Scientist: The target is a Lactobacillaceae protein annotated as "twin-arginine translocation pathway signal", possibly just one domain of it: MADEQNALVLYFSWSGNTKRAAQQVQRLSGADIEEIQPVVPYSSDYQAAGKRAEGEKDQAIHPEIRPLTSDLTAYDVIYVGFPTWWYQPPMIIHSLFEQNDFKGKRIIPFVTSASSSVTDSVPVLQQLATAAGAELEQGFTANKPRIIEKYFK

The starting design is an 83-residue minibinder: MSTEEEDSERIRALGAIYRSLFRAFRELDALDPEGSDVEAALEALRRAELRAFRERDRLGSRSPKNKEIFKNAEMAVGFMDDQ

Here is the predicted structure of the unmutated complex.
């Protein structure tokens, strides 16, 4: 917080829970915000989306995302938000790091979940951040507004 | 009982345990509780759930038959861990 750095919230949301968390993170941090959009949207049907997500995980398929409208060179801190699928980031998060340049960025993850925590995603996130030349910082499990507020207090 | 039959029974049992732990977590969390003891209980449930899931995954990987049993059971629950 002594570092008043330019920040961006990038988030992927399927059902809206991560979107709501991302909006609170944006409000509390003062960051800009952008939704990560897959080129091929996930179905709103639970069974269809789950089957696609499982196939992507099992086959290491990284679905293409639309180009970001935000200019990453303008930001030092990137909050990266996503739902937890299969105890790890959705495979689209791999695409985010592969299709964009995060070198030198501070990455702060926040996750939504039915039961899992941000620590379940850390092994994958650390691998992605290291490969990108970015620094993974401690994130948080953004399931409740009070937990989000605790992170920013 | 053969190793394959033992694994199949364990996969089924761990699936039932996994679902029970998940439900217990969700029911306790839905009360929006606060306090260090309750937070520790939620974390313990979460960790047990994850370990049951991982042991099921390990057993499912030991043969093609076990892998198929694991995949068929998993669609009921595994994706729900998020929104």

Where do they meet?

Colleague: Every structure and binding outcome here is computed, with none measured. The binder's first two helices lie against target Tyr87 and the stretch from Ala114 to Ser117, while binder Asp29 and Asp32 form salt bridges at a basic patch, target Lys144 and Arg146. The third helix and the tail after it face the target's aromatic Trp14, Tyr46, Trp85 and Trp86.

Scientist: Call the best design so far the parent. How does the binder change Phe79→Trp rank against it?

Colleague: They look equivalent in the predictions, so the parent stays. In the tail, either ring nestles among those target aromatics and against Ala49, Gly50 and Ala53. Tryptophan adds a hydrogen bond to target Tyr46, with no evident benefit.

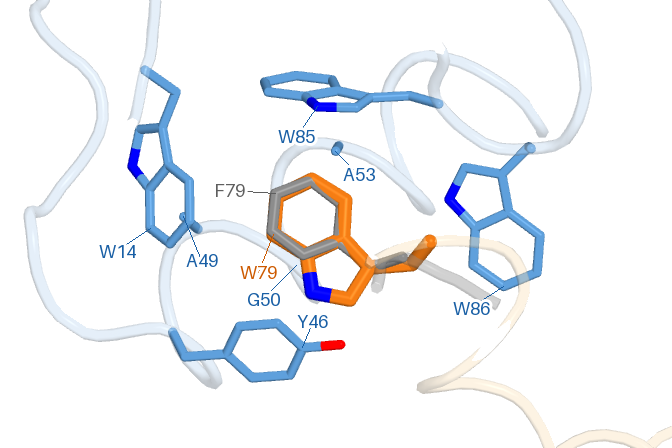
Phe79→Trp near target Trp14, Tyr46, Trp85 and Trp86, with the old side chain gray, the new one orange and target residues blue. Each close-up shows one of several predicted models, with close polar atoms joined by dashes; the text follows the consensus of the predictions, so the two can differ.

Scientist: Does Asp82→Leu make the binder less sticky?

Colleague: No, it is predicted to be equally sticky, and it isn't kept. This tail residue trades target Pro83 for Trp14, Tyr46 and Trp85. Leucine suits aromatic company, but binder Phe79 and Arg26 lose some packing, which may cancel any gain.

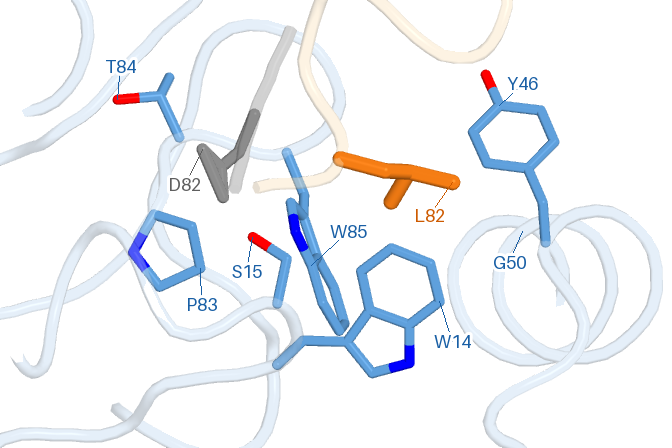
Asp82→Leu beside target Trp14, Tyr46, Pro83 and Trp85.

Scientist: Is Lys71→Phe predicted to strengthen or weaken binding?

Colleague: It is predicted to strengthen it greatly, and this mutant becomes the parent. The lysine, on the third helix, only grazes target Glu54 and Asp58. Phenylalanine settles against target Gly50, Lys51, Glu54 and Trp86. Charged side chains have nonpolar stems, so those stems and the tryptophan probably offer a ring a good seat. Nearby, binder Lys67 gains a salt bridge to target Glu54, and binder Met75 reaches target Tyr46.

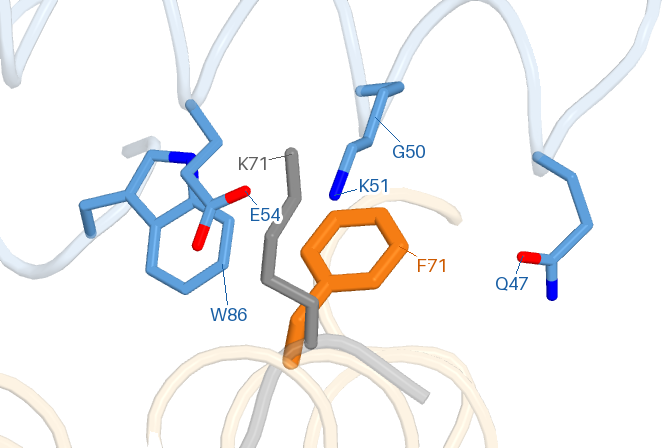
Lys71→Phe with target Gly50, Lys51, Glu54 and Trp86, the old binder laid onto the new pose.

Scientist: Where would you sort Phe53→Trp: stronger, weaker or no change?

Colleague: No predicted change, so the parent stands. From the second helix, both rings rest on target Trp86 and Tyr87. The larger one finds no new partner, and binder Phe70 and Glu74 lose touch with target Trp86.

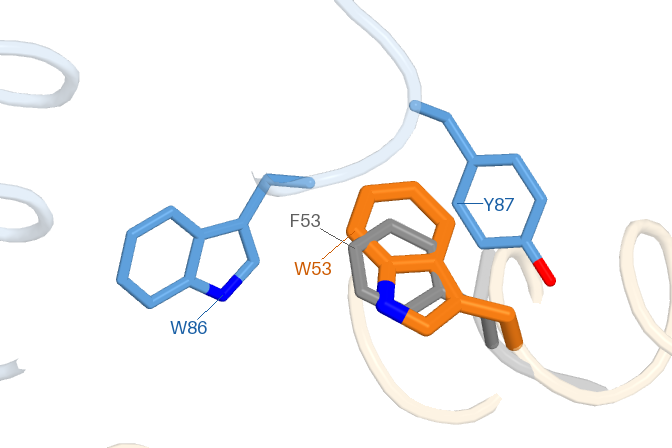
Phe53→Trp next to target Trp86 and Tyr87.

Scientist: Can you tell me whether Asp32→Tyr/Phe79→Val/Met80→Tyr damages the interface?

Colleague: Yes, predicted binding suffers badly, and the mutant is dropped. In the loop after the first helix, neutral Tyr32 cannot keep the salt bridges to target Lys144 and Arg146. Val79 touches target Tyr46 but gives up Trp85, Trp86 and Tyr87. Met80 lay against target Tyr46, Ala49, Gly50, Ala53 and Trp85, whereas tyrosine merely brushes Thr84 and Tyr87. The whole binder shifts too. Losing charge pairing and nonpolar packing together is the likely cause, though the blame can't be divided.

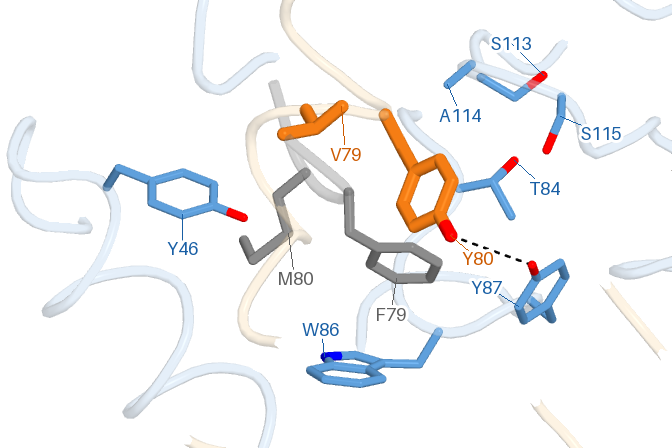
Met80→Tyr and Phe79→Val with target Tyr46, Thr84, Trp86 and Tyr87.

Scientist: Could Glu49→Gln/Phe53→Tyr/Asp81→Lys boost binding?

Colleague: Yes, a boost is predicted, and this becomes the parent. On the second helix, Gln49 keeps the hydrogen bond to target Ser115. Tyr53 retains the ring packing and adds a hydrogen bond to the backbone of target Trp86. In the tail, Lys81 leans on target Tyr46, where aspartate made only glancing contact, and binder Asp82 and Gln83 gain hydrogen bonds to target Asn17 and Thr84, respectively. The added hydroxyl and a better seated tail may both help, but no change is tested alone.

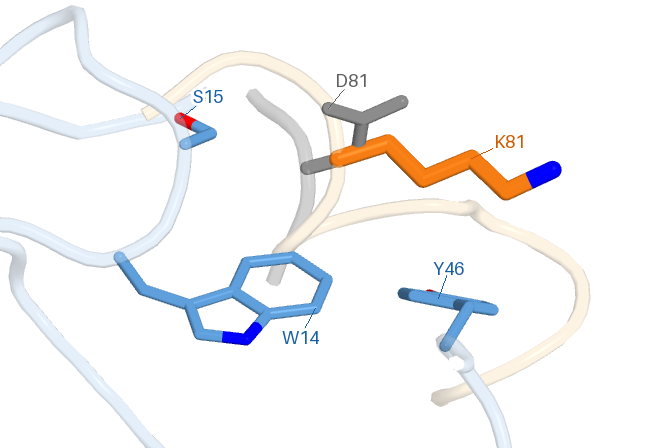
Asp81→Lys near target Trp14, Ser15 and Tyr46.

Scientist: Which binds more strongly, Tyr18→Trp/Leu50→Phe/Met80→Ala or the parent?

Colleague: The parent is predicted to, so it stays. Trp18 on the first helix and Phe50 on the second preserve their predecessors' hydrogen bond and packing with target Tyr87. Alanine, however, is too short to fill methionine's place among target Tyr46, Ala49, Gly50 and Trp85. That gap is a plausible cause, although the other changes could contribute, and binder Arg26 also loses its hydrogen bond to target Ala114.

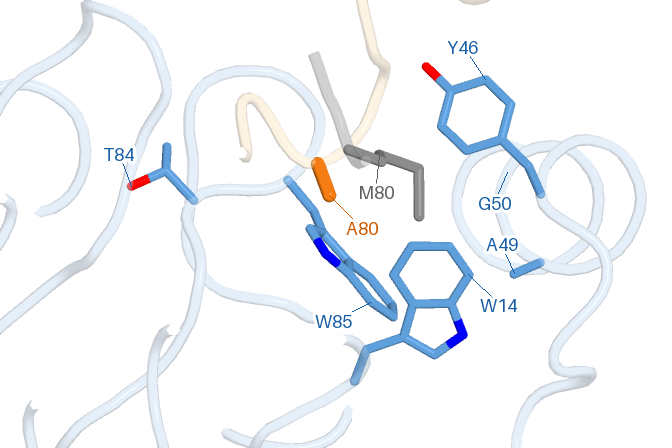
Met80→Ala with target Trp14, Tyr46, Ala49, Gly50 and Trp85.

Scientist: With Glu74→Met, does the binder lose stickiness?

Colleague: No, modelled binding is about the same, and the parent is unchanged. Either side chain reaches from the third helix to target Trp86. Glutamate's nonpolar stem may already supply what that contact needs.

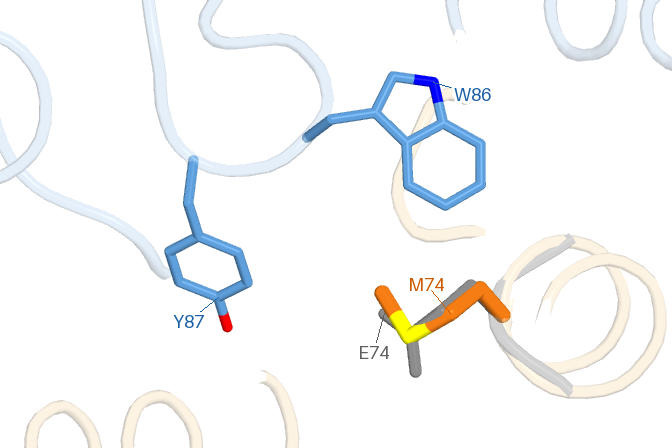
Glu74→Met beside target Trp86 and Tyr87.

Scientist: Should Glu74→Val/Lys81→Gly/Gln83→Glu strengthen or weaken binding?

Colleague: Neither; predicted binding stays about level, so these aren't carried forward. Val74 still meets target Trp86, while Gly81 all but lets go of target Tyr46. The binder's terminal residue moves from target Pro83, Thr84, Thr112 and Ser113 toward Trp14 and Asn17, staying near Ser15. Binder Tyr53 also loses its hydrogen bond, suggesting that bond is dispensable, though a new one from binder Gly78 to target Tyr46 may compensate.

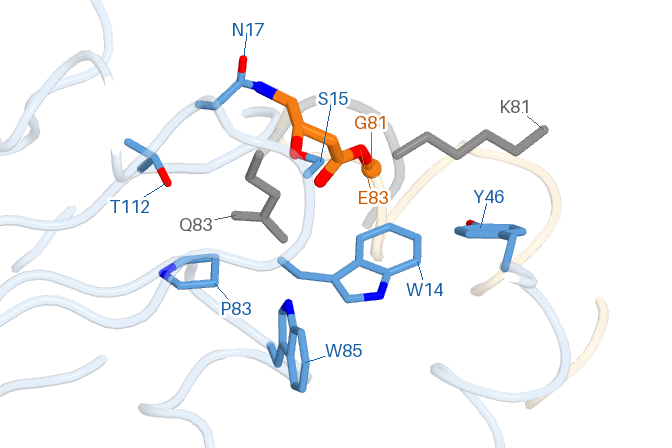
Gln83→Glu and Lys81→Gly among target Trp14, Ser15, Asn17 and Tyr46.

Scientist: Which bin takes Asp82→His: stronger, weaker or unchanged?

Colleague: Unchanged, by the prediction, and aspartate stays. The hydrogen bond to target Asn17 comes from this residue's backbone, so it survives the swap. Histidine adds contact with target Ala114, to no apparent advantage.

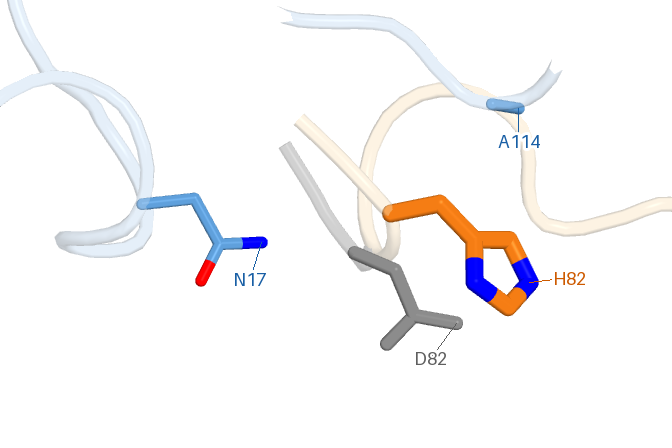
Asp82→His with target Asn17 and Ala114.

Scientist: Does Arg26→Leu harm the interface?

Colleague: No, binding is expected to hold, though the change isn't adopted. Arginine on the first helix donates a hydrogen bond to the backbone of target Ala114. Leucine's side chain cannot, and hardly reaches that residue, so the bond seems to matter little.

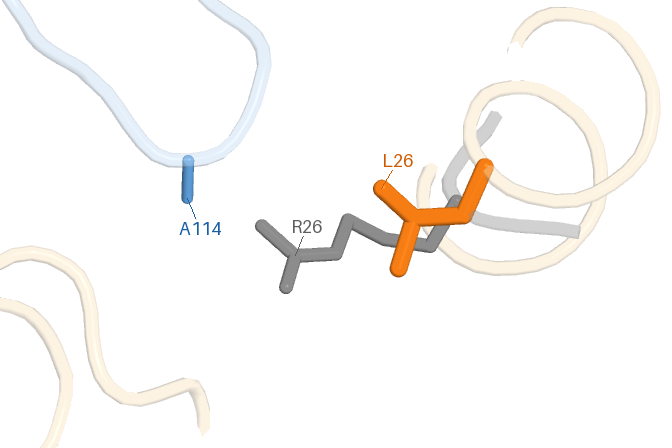
Arg26→Leu near target Ala114.

Scientist: Could Gln83→Asp tighten the binder's hold?

Colleague: No, computed binding stays level, and glutamine remains. It hydrogen-bonds to the backbone of target Thr84 and Ser113, whereas aspartate bonds with target Thr18, Trp85 and Thr112. Both engage target Ser15 and Pro83. One polar network apparently substitutes for another.

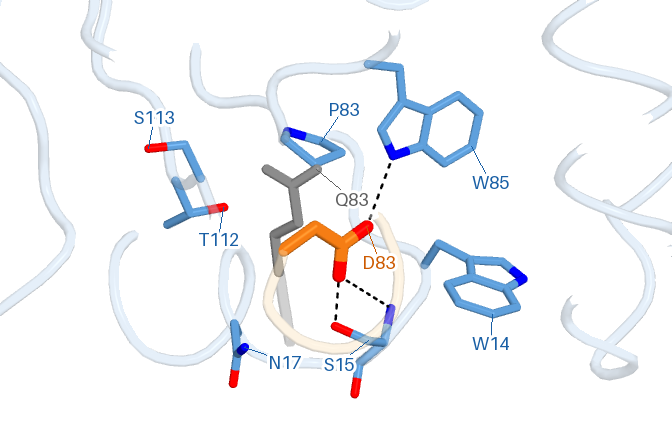
Gln83→Asp among target Ser15, Pro83, Trp85, Thr112 and Ser113.

Scientist: Rank Asp32→Asn/Arg46→Ile/Tyr53→Trp against the parent.

Colleague: The parent is predicted to bind far more strongly, and it stays. The mutant can't be placed reliably on the target, so only the old contacts can guide us. Asparagine lacks the charge that pairs with target Lys144 and Arg146. Arg46, on the second helix, runs along target Ser115 to Ser117 and hydrogen-bonds to the backbone there, which isoleucine's side chain cannot do. Tryptophan at binder position 53 was tolerated earlier, making the other changes likelier culprits, though here it also removes tyrosine's hydroxyl.

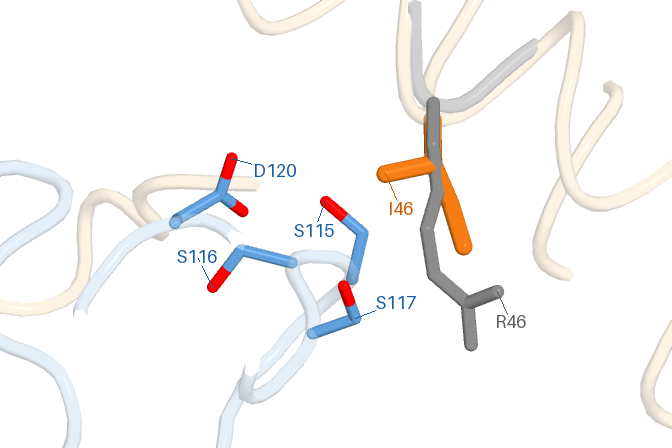
Arg46→Ile with target Ser115, Ser116, Ser117 and Asp120, the mutant laid onto the parent's pose.

Scientist: Is the binder any less sticky with Gln83→Tyr?

Colleague: No, it is modelled as equally sticky, and the parent stands. Tyrosine keeps the backbone hydrogen bond to target Ser15 and exchanges glutamine's other hydrogen bonds for packing against target Trp85 and Ala114. The trade appears even.

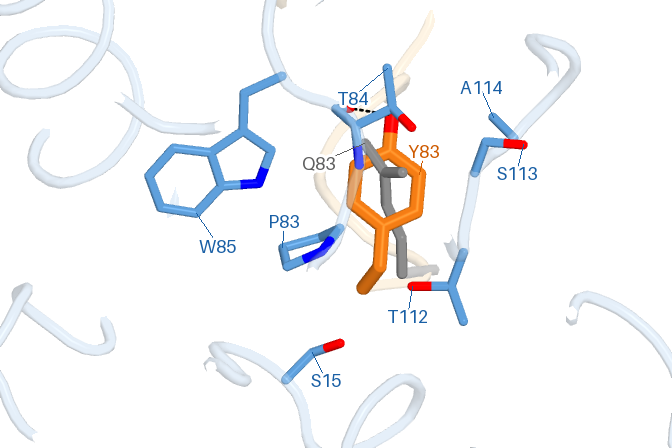
Gln83→Tyr beside target Ser15, Pro83, Trp85 and Ala114.

Scientist: Does Pro33→Asp/Phe71→His/Glu74→Phe strengthen or weaken the interaction?

Colleague: Neither; the prediction is much the same, so none is kept. Loop residue Pro33 only skims the target's basic patch, and aspartate finds no lasting partner. His71 keeps a ring against target Lys51, Glu54 and Trp86 and adds a hydrogen bond to Glu54, while Phe74 extends from target Trp86 to Tyr87. A polar ring may therefore serve at position 71, unless the accompanying changes mask a cost.

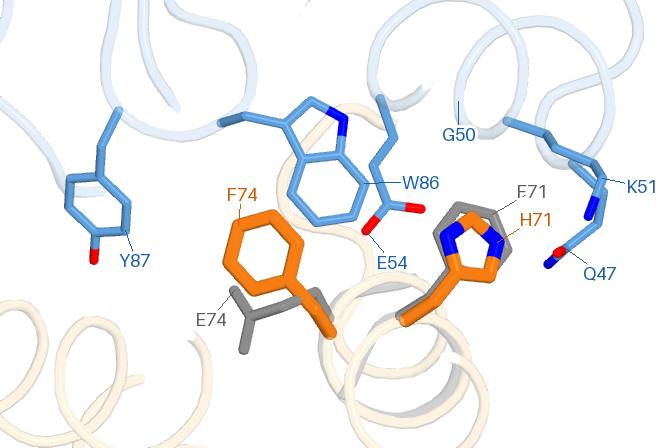
Phe71→His and Glu74→Phe with target Lys51, Glu54, Trp86 and Tyr87.

Scientist: And Phe79→Tyr: stronger binder, weaker binder or no change?

Colleague: No change is predicted, so phenylalanine stays. The backbone hydrogen bond to target Tyr46 persists. The ring leaves target Trp85 and Trp86 for Tyr87 and hydrogen-bonds to that residue's backbone, which probably offsets the lost packing.

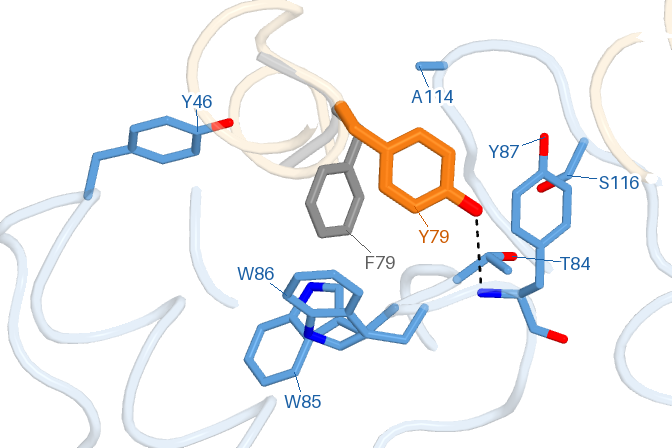
Phe79→Tyr among target Tyr46, Trp85, Trp86 and Tyr87.

Scientist: Which design is best overall?

Colleague: The one carrying Glu49→Gln/Phe53→Tyr/Lys71→Phe/Asp81→Lys. Its modelled interface is confident, and it is predicted to bind far better than the start: MSTEEEDSERIRALGAIYRSLFRAFRELDALDPEGSDVEAALEALRRAQLRAYRERDRLGSRSPKNKEIFFNAEMAVGFMKDQ

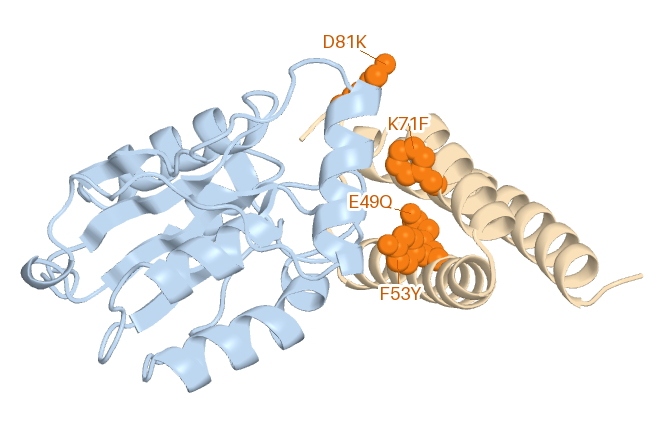
The whole final complex, with the target pale blue, the binder pale orange and side chains that differ from the start as orange spheres.

Scientist: So what does this target want from a binder?

Colleague: Most clearly, the predictions favor a ring at binder position 71, seated against target Lys51, Glu54 and Trp86. They also favor keeping aromatics at 53 and 79, around target Trp85 to Tyr87, and methionine at 80, beside target Tyr46 and Trp85. Gln49, Tyr53 and Lys81 help as a set. On the polar side, they favor an acid at 32 for the target's basic patch and arginine at 46 along its serines.

Binder positions 26, 74, 82 and 83 tolerate different chemistry, and extra contacts there bring no predicted gain. Avoid small side chains at 79 and 80, and removing the charges at 32 and 46, bearing in mind that those warnings all come from mutants with several changes at once.